Antibody substitutions against a putative pterin-4-alpha-carbinolamine dehydratase

The target, a putative bacterial pterin-4-alpha-carbinolamine dehydratase: MEPSGRAHIQPGRDTMTHPEPLAERHCSPCHGETPLATDSERQQWLAELQDWSIGGDHHLVRKFGFPDFLLALAHVQQIGELAEQLGHHPDLSLGWGRVEVKIFTHAVDGLTELDFILAARIDQLSGSK

The starting antibody Fv, with its heavy and light variable domains: VH: EVQLVESGGGLVQPKGSLKLSCAASGFTFSDYSMNWVRQAPGKGLEWVARIDSETYLYVTYYADSVKDRFTISRDDSQSMLYLQMNNLKTEDTAMYYCVRNRFRYWGQGTSVTVSS VL: DIQMTQSPASLSASVGETVTITCRASGNVGPYLAWFQQKQGKSPQLLVYNVKDLKDGVPSRFSGSGSGTQYSLKINSLQPEDFGSYYCQHYDGGIYTFGGGTKLEIK

The two are predicted to dock like this:
């Protein structure tokens, strides 16, 4: 409820009634139906993420590089743990020194807040920095 | 600019076949699920078929009215969407639209008439 | 498989009037409902998604509402460019279903 910088709020950064940053939001397995992210929400939330892009107007995608296979595998395992905690799961591609992560919500055939929350939490992992 | 241009419509006899094409440009075609939607003359819209992107294994979906007669396919290297229509019936007479996922971009349509 | 029934099938109204078009579903559709506009001789255009969220560029005189099995599109202060046909759409499990449509004509 804290408006800040009202006269000078940047587009896509309206924080008049500020929700928590994406990575801090909680959605213990949602019991309600989650709607599609709106046009403005997608723009705003994508700006909070690191190196993610939207593919096909449908999913988030980010690629990670590592020196070897075992470091890439460890990153995949960390992502899997976050996904289980959030109750929302990405598609993962693992190869030597690389991980590709894709996230969308099947129920809406597109992007929801949960997809962006998962992406933001992935950004907080040490292997994502 | 996103463009979707359908072609291949025409007059065909019942039980005949026809293949529709949609040329896509202005976006990375291989990233998108694609749809066909049809509209019979003076009638409403009817979704016909969908094909997912390669990322989602090209899974296909069909309306019950066309299942086992129509086949949706794509060629990502040419940015083309197709609809093979077999065993055509008079009720398949319609304008056929190529539609990108999320339904924000529609082609102009191509007309199919199934008549003796 | 959820069936979508729109009413009325046709509607006559004057510029400046407010109209409401309804869409009834045979089962709960949740937030997975959209509205499309089709002007005579043109391809359909998305207006509303998530029941109530306007696509960018759609005038605020359009509004969507509803829950469960009943949904509405309201058009305040009709403009000449609003006449045409309107369709609701539902998505479930890879399948899209359109309502039968409502033709909005100038009185």
């Amino acid at each position: 409820m804290e408006p800040s910088g009202r006269a000078h709020i940047q587009p896509g950064r309206d924080t008049m009634t500020h929700p928590e940053p994406l990575a801090e939001r909680h959605c213990s397995p949602c019991h309600g139906e989650t709607p599609l992210a709106t046009d403005s929400e997608r723009q705003q939330w994508l700006a909070e993420l690191q190196d993610w892009s939207i593919g096909g107007d449908h999913h988030l995608v980010r690629k990670f590089g590592f020196p070897d296979f075992l470091l890439a595998l460890a990153h995949v395992q960390q992502i899997g743990e976050l996904a289980e905690q959030l109750g929302h799961h990405p598609d993962l591609s693992l190869g030597w020194g690389r991980v590709e992560v894709k996230i969308f919500t099947h129920a809406v055939d597109g992007l929801t807040e949960l997809d962006f929350i998962l992406a933001a939490r992935i950004d907080q992992l040490s292997g994502s920095k | 600019e996103v463009q979707l241009v359908e072609s291949g419509g025409g007059l065909v006899q019942p039980k005949g076949s026809l293949k529709l094409s949609c040329a896509a440009s202005g976006f990375t075609f291989s990233d998108y699920s694609m749809n066909w939607v049809r509209q019979a003359p003076g009638k409403g819209l009817e979704w016909v078929a969908r094909i997912d992107s390669e990322t989602y294994l090209y899974v296909t979906y069909y309306a019950d009215s066309v299942k086992d007669r129509f086949t949706i396919s794509r060629d990502d290297s040419q940015s083309m969407l197709y609809l093979q229509m077999n065993n055509l019936k008079t009720e398949d007479t319609a304008m056929y639209y190529c539609v990108r996922n999320r339904f924000r971009y529609w082609g102009q349509g191509t007309s199919v008439t199934v008549s003796s | 498989d959820i069936q979508m029934t729109q009413s009325p099938a046709s509607l006559s109204a004057s510029v400046g009037e407010t109209v409401t078009i309804t869409c009834r579903a045979s089962g709960n559709v949740g937030p997975y409902l959209a509205w499309f506009q089709q002007k005579q001789g043109k391809s359909p255009q998305l207006l509303v998604y998530n029941v109530k969220d306007l696509k960018d560029g759609v005038p605020s005189r359009f509004s969507g509402s509803g829950s469960g099995t009943q949904y509405s599109l309201k058009i305040n202060s009709l403009q000449p460019e609003d006449f045409g046909s309107y369709y609701c759409q539902h998505y479930d499990g890879g399948i899209y279903t359109f309502g039968g449509g409502t033709k909005l004509e100038i009185k």

The site consisted largely of target loops, around Pro35 and Leu36, Gly56 and Asp57, and Phe104 to Asp109, with Asp39 on a helix and His58 and His59 on a strand. At the start, the light chain covered target Pro35, Thr38 and Val108, the heavy chain covered target Gly56 to His59, and both reached target Asp39 and Asp109. Numbering is sequential along each chain. All structures and outcomes here were predicted by a model, and none came from an experiment.

The first candidate, light Asn50→Tyr, was a large predicted loss against the starting design. The asparagine had rested against target Pro35 and Leu36 and hydrogen-bonded to the Leu36 backbone. With tyrosine, the antibody could not be placed reliably. A short amide can approach a backbone closely, and the much larger ring probably did not fit.

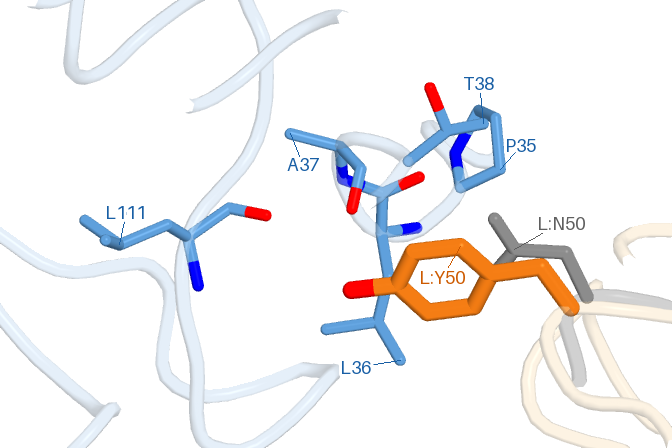
Light Asn50→Tyr is overlaid on the earlier pose, with the old side chain gray, the new one orange, and target residues including Pro35 and Leu36 blue. In every panel, a dashed line is a polar contact in that particular model; a bond that most other predictions lack is treated as absent in the text.

Heavy Arg104→Ile, light Gly30→Phe and light Tyr96→Glu together were far inferior by the score. The arginine had formed a salt bridge with target Asp39 and the tyrosine a hydrogen bond to target Asp109, while the glycine had no regular partner. No dependable pose emerged. Removing a positive charge and adding a negative one plausibly suited this acidic surface poorly.

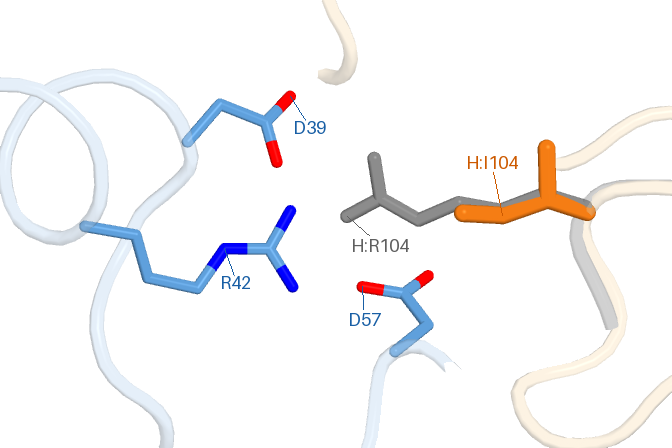
Heavy Arg104→Ile is overlaid on the earlier pose near target Asp39, Arg42 and Asp57.

Combining heavy Tyr56→Ser, light Pro31→Phe and light Asn50→Lys gave a predicted loss. The tyrosine had lain against target His58, His59 and Phe104, a surface serine is too small to cover, and the proline against target Glu33 and Pro35. The asparagine's backbone bond was also at stake. The new pose was too uncertain to show which change mattered.

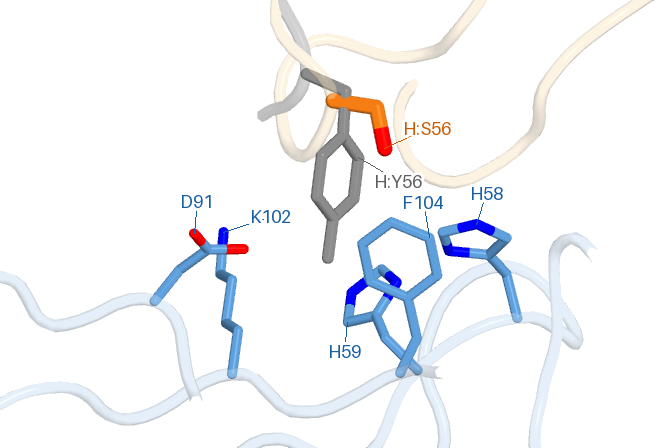
Heavy Tyr56→Ser is overlaid on the earlier pose beside target His58, His59 and Phe104.

A candidate with heavy Arg50→Val, light Pro31→Ile and light Tyr32→Phe was far inferior by the score, and its placement was unresolved. Valine could not reproduce the arginine's salt bridge with target Asp109. The light substitutions also altered residues that had met target Pro35, Ala107 and Val108, so the loss could not be assigned to that bridge alone.

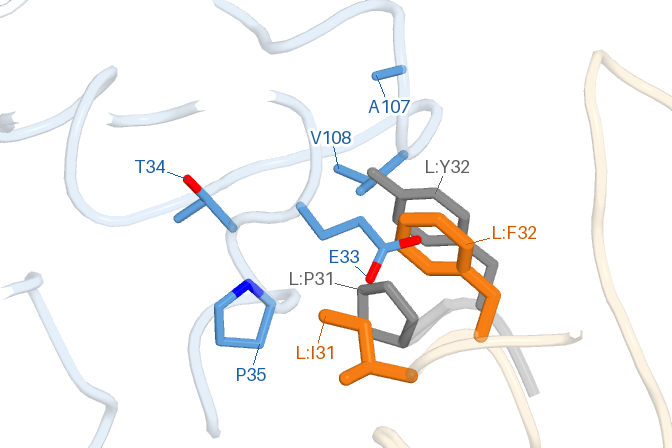
Light Tyr32→Phe and Pro31→Ile appear with target Glu33, Pro35, Ala107 and Val108.

Light Lys55→Arg brought a predicted gain and became the current lead. Both side chains only grazed target Asp39. Elsewhere, light Tyr32 traded its contact with target Val108 for one with target Leu36. These small changes offered no clear explanation for the gain.

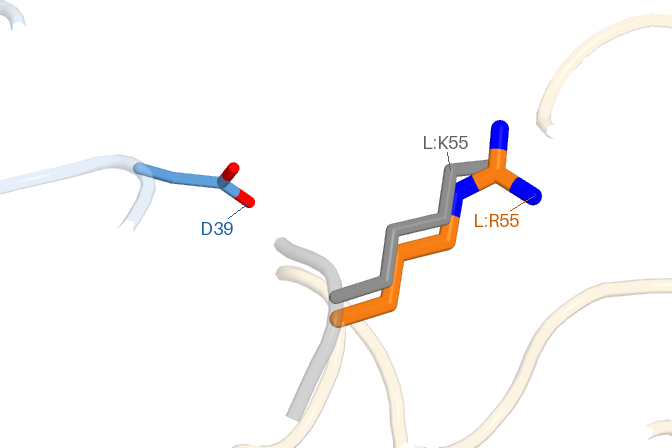
Light Lys55→Arg is shown beside target Asp39.

On that background, light Asn50→Phe, Arg55→His and Tyr96→His produced a large predicted loss, without a trustworthy pose. Phenylalanine has no side-chain group to bond with the target Leu36 backbone, and histidine might not reach target Asp109 as tyrosine had. Position 55 had made only a marginal contact. The result was consistent with the earlier trouble with a ring at light position 50.

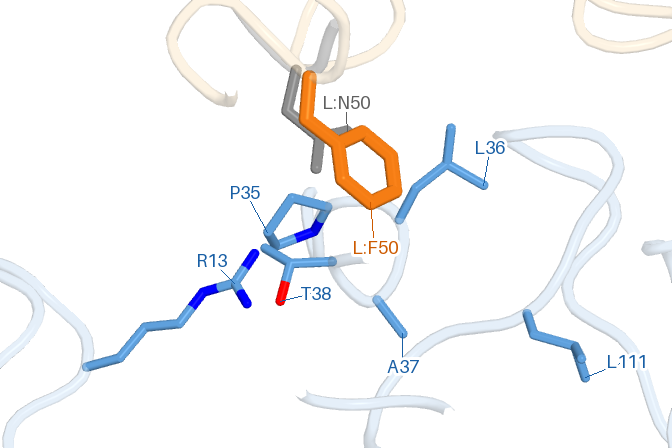
Light Asn50→Phe is overlaid on the earlier pose near target Pro35, Leu36 and Thr38.

The candidate carrying heavy Asn101→Pro, heavy Arg104→Lys and light Asp92→Gly was superior by the score, and all three substitutions were carried forward. Where the asparagine had bonded to the target Gly56 backbone, proline sat against target His58 and Asp109. Lysine paired with target Asp57, whereas arginine had paired with Asp39 near the like-charged Arg42. The glycine brushed target Ala107, replacing an aspartate with no consistent contact.

The pose also shifted: heavy Asp31 gained a hydrogen bond to target His59 and a salt bridge with Lys102, while heavy Arg50 lost its bridge to target Asp109. Proline restricts a loop's shape and may have favored this arrangement, though the shares of the three substitutions were not separated.

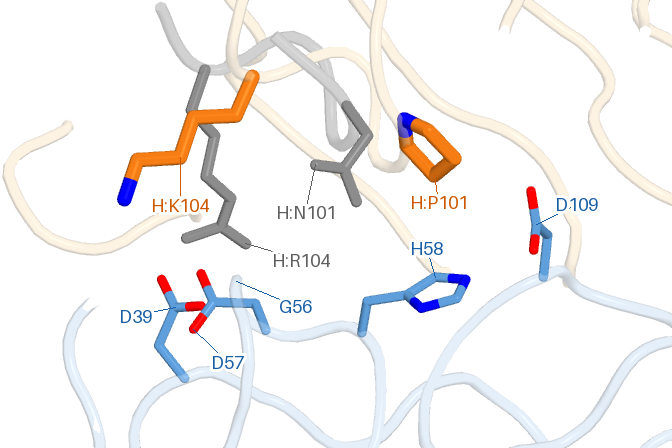
Heavy Asn101→Pro and Arg104→Lys appear with target Asp39, Asp57, His58 and Asp109.

Heavy Phe27→Lys, Tyr32→Asn and Tyr56→Asn amounted to a predicted loss. Position 27 had no stable target contact in either form. Heavy Tyr32 had bonded to the target Gly55 and Gly56 backbone and covered His58 and His59, but its replacement only lay against Gly56. Heavy Asn56 retained target His106 but lost Phe104, and heavy Asp31 lost its polar links. The small amides probably could not replace the broad aromatic surfaces.

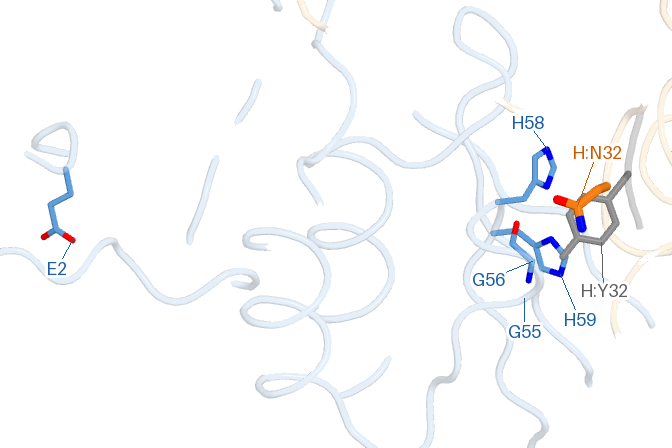
Heavy Tyr32→Asn is shown with target Gly55, Gly56, His58 and His59.

By the score, heavy Pro101→Arg alone was far inferior to the current lead. Arginine kept contact with target His58 and bonded to the Gly56 backbone. Heavy Arg50 regained its bridge to target Asp109, but heavy Asp31 let go of target His59 and Lys102. This partial return to the starting contacts suggested that proline supported the shifted arrangement, and that a recovered salt bridge need not repay what is lost elsewhere.

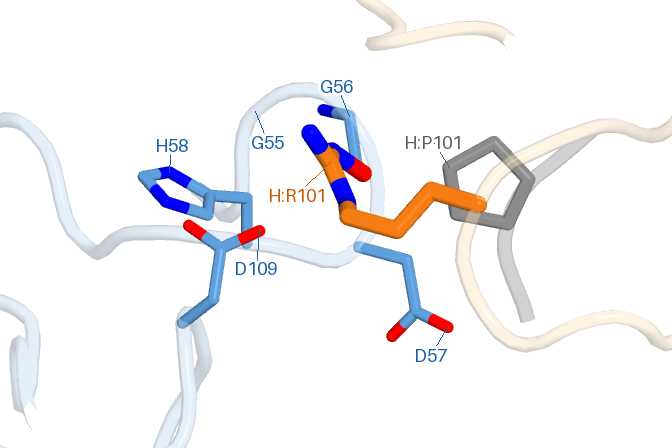
Heavy Pro101→Arg is shown near target Gly56, His58 and Asp109, with the old binder overlaid on the new pose.

Light Gly93→Thr left the prediction essentially unchanged and was not kept. Either residue merely skimmed target Ala107, so the added side chain apparently had little to offer or disturb.

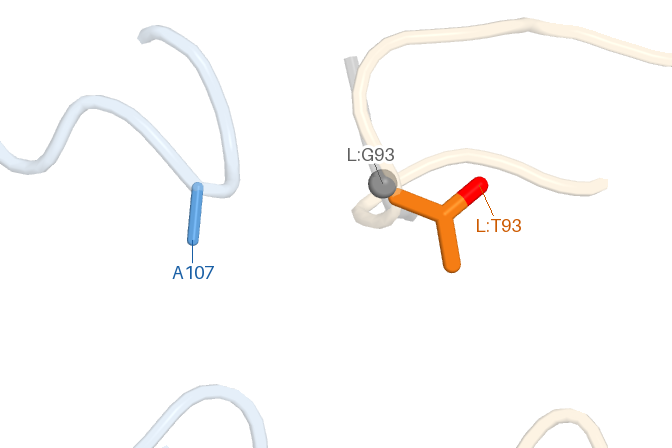
Light Gly93→Thr is shown beside target Ala107.

Heavy Arg50→Tyr, heavy Thr55→Tyr and light Asp53→Arg were inferior by the score. The antibody adopted a different pose. Heavy position 50 left target His106 and Asp109 for glancing contact with Arg13 and Pro35, and heavy position 55 moved from target Asp91 to His26, Cys27 and Glu113. Light position 53 exchanged target Thr38 for a salt bridge with Asp109. These new contacts apparently did not compensate for the abandoned ones.

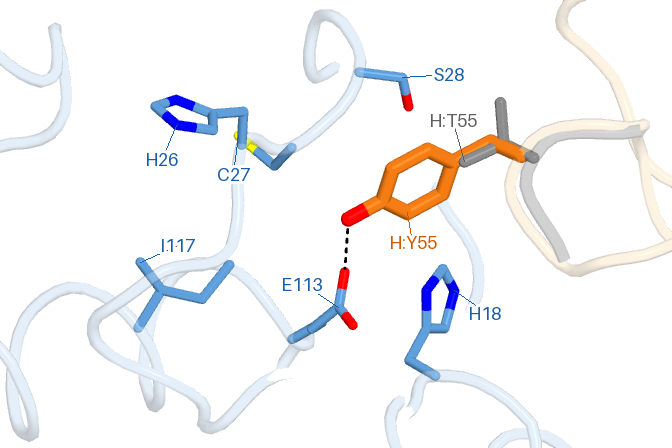
Heavy Thr55→Tyr is shown near target His26, Cys27 and Glu113, with the old binder overlaid on the new pose.

With heavy Asp52→Gln, light Tyr49→His and light Gly92→Leu came a large predicted loss, and no convincing placement. The aspartate had hydrogen-bonded to target His106. The tyrosine, a framework residue, had spanned target Leu36 and Thr38 and bonded to Asp39. Histidine may have been too short for that role, and leucine may have crowded target Ala107.

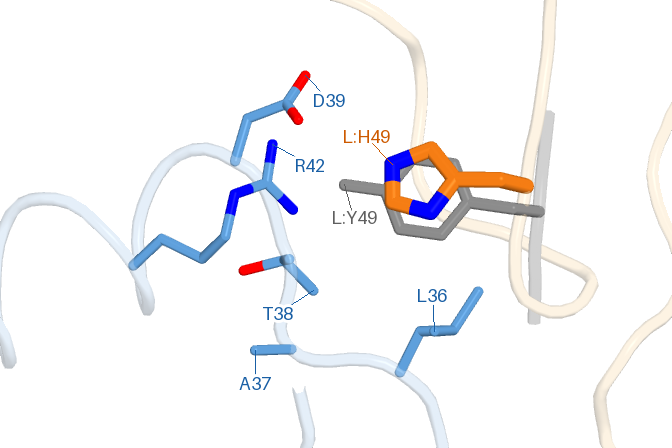
Light Tyr49→His is overlaid on the earlier pose beside target Leu36, Thr38 and Asp39.

The reversion light Arg55→Lys came out about level with the current lead, so arginine stayed. In place of arginine's faint contact, lysine formed salt bridges with target Asp39 and Asp57, but it approached target Arg42, and light Tyr49 lost a hydrogen bond to target Asp39. These effects may have cancelled. Arginine's earlier advantage seemed to depend on the surrounding design.

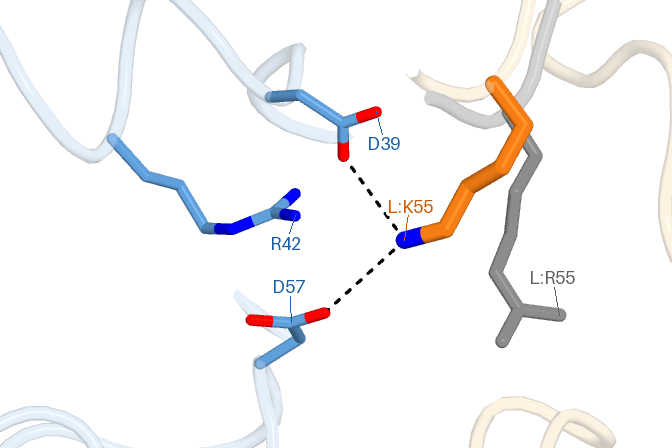
Light Arg55→Lys appears with target Asp39, Arg42 and Asp57.

Heavy Gly26→Val, Arg50→Ile and Arg100→Lys proved far inferior by the score, leaving the pose undetermined. Heavy Arg50 had bonded to target His106 and lain against Asp109, a polar setting probably unsuited to isoleucine. The glycine had no lasting target contact and heavy Arg100 only grazed target Gly56, but either substitution could have altered a loop's shape.

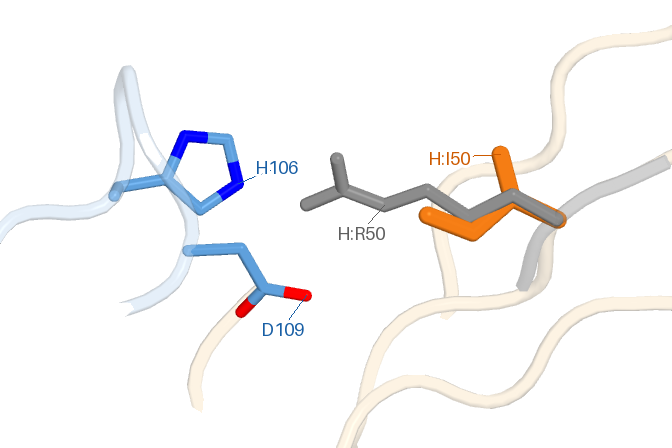
Heavy Arg50→Ile is overlaid on the earlier pose near target His106 and Asp109.

Heavy Thr55→Ser, heavy Arg102→Gln and light Ile95→Arg yielded a predicted gain and were all retained. Serine kept the contact with target Asp91 and added a hydrogen bond to it. Glutamine likewise stayed against target Leu36 while adding a bond to the Asp57 backbone. Light position 95 had no regular target partner before or after. Elsewhere, heavy Arg100 bonded to the target Gly56 backbone, although heavy Lys104 drew near target Arg42. The smaller polar side chains may have fitted better, but neither was tested alone.

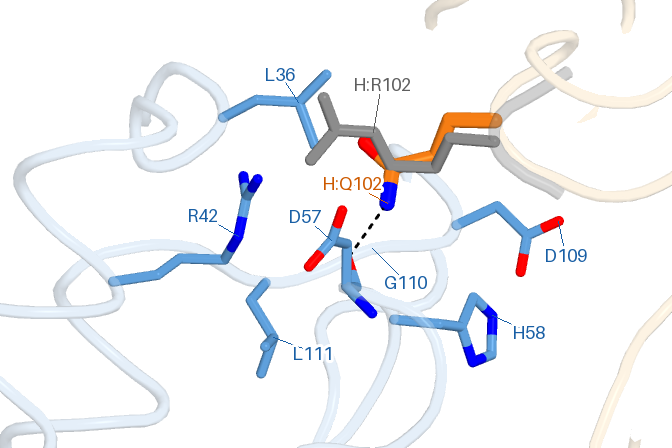
Heavy Arg102→Gln is shown with target Leu36, Asp57 and Asp109.

That candidate was the best overall: VH: EVQLVESGGGLVQPKGSLKLSCAASGFTFSDYSMNWVRQAPGKGLEWVARIDSESYLYVTYYADSVKDRFTISRDDSQSMLYLQMNNLKTEDTAMYYCVRPQFKYWGQGTSVTVSS VL: DIQMTQSPASLSASVGETVTITCRASGNVGPYLAWFQQKQGKSPQLLVYNVKDLRDGVPSRFSGSGSGTQYSLKINSLQPEDFGSYYCQHYGGGRYTFGGGTKLEIK

It carried heavy Thr55→Ser, Asn101→Pro, Arg102→Gln and Arg104→Lys, with light Lys55→Arg, Asp92→Gly and Ile95→Arg. It was far superior to the start by the score, and its interface was predicted with moderate confidence.

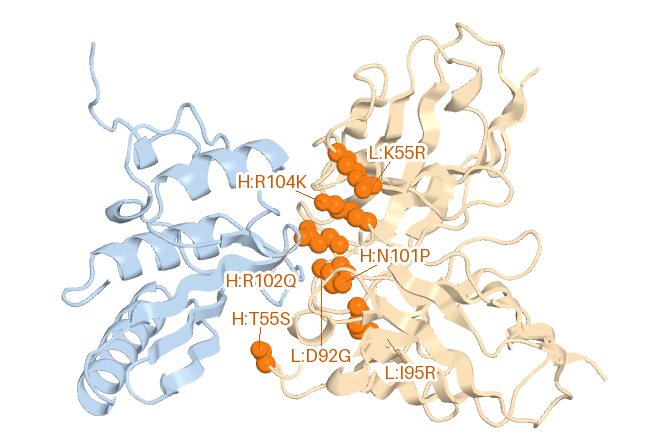
The final complex shows the target in pale blue, the binder in pale orange, and side chains that differ from the start as orange spheres.

On the light chain, the predictions favored a compact amide at position 50 for the target Leu36 backbone, with Tyr32 and Tyr49 along the target stretch from Gly32 to Asp39. On the heavy chain, they favored proline at 101 beside target His58, and tyrosines at 32 and 56 against the target histidines and Phe104. Light Asn50 and heavy Pro101 had the most direct support, since a single substitution at either brought a large predicted loss.

Around these, the favored design placed polar heavy-chain residues: Asp31 for target Lys102, Arg50 and Asp52 for target His106, Ser55 for target Asp91, and Gln102 and Lys104 for target Asp57. Light position 55 eventually tolerated lysine or arginine, and light 93 glycine or threonine. The predictions argued against bulk at light 50 and arginine at heavy 101. On the weaker evidence of combined substitutions, they also disfavored shrinking the interface tyrosines, making heavy 50 or 104 hydrophobic, and putting an acid at light 96 beside target Asp109.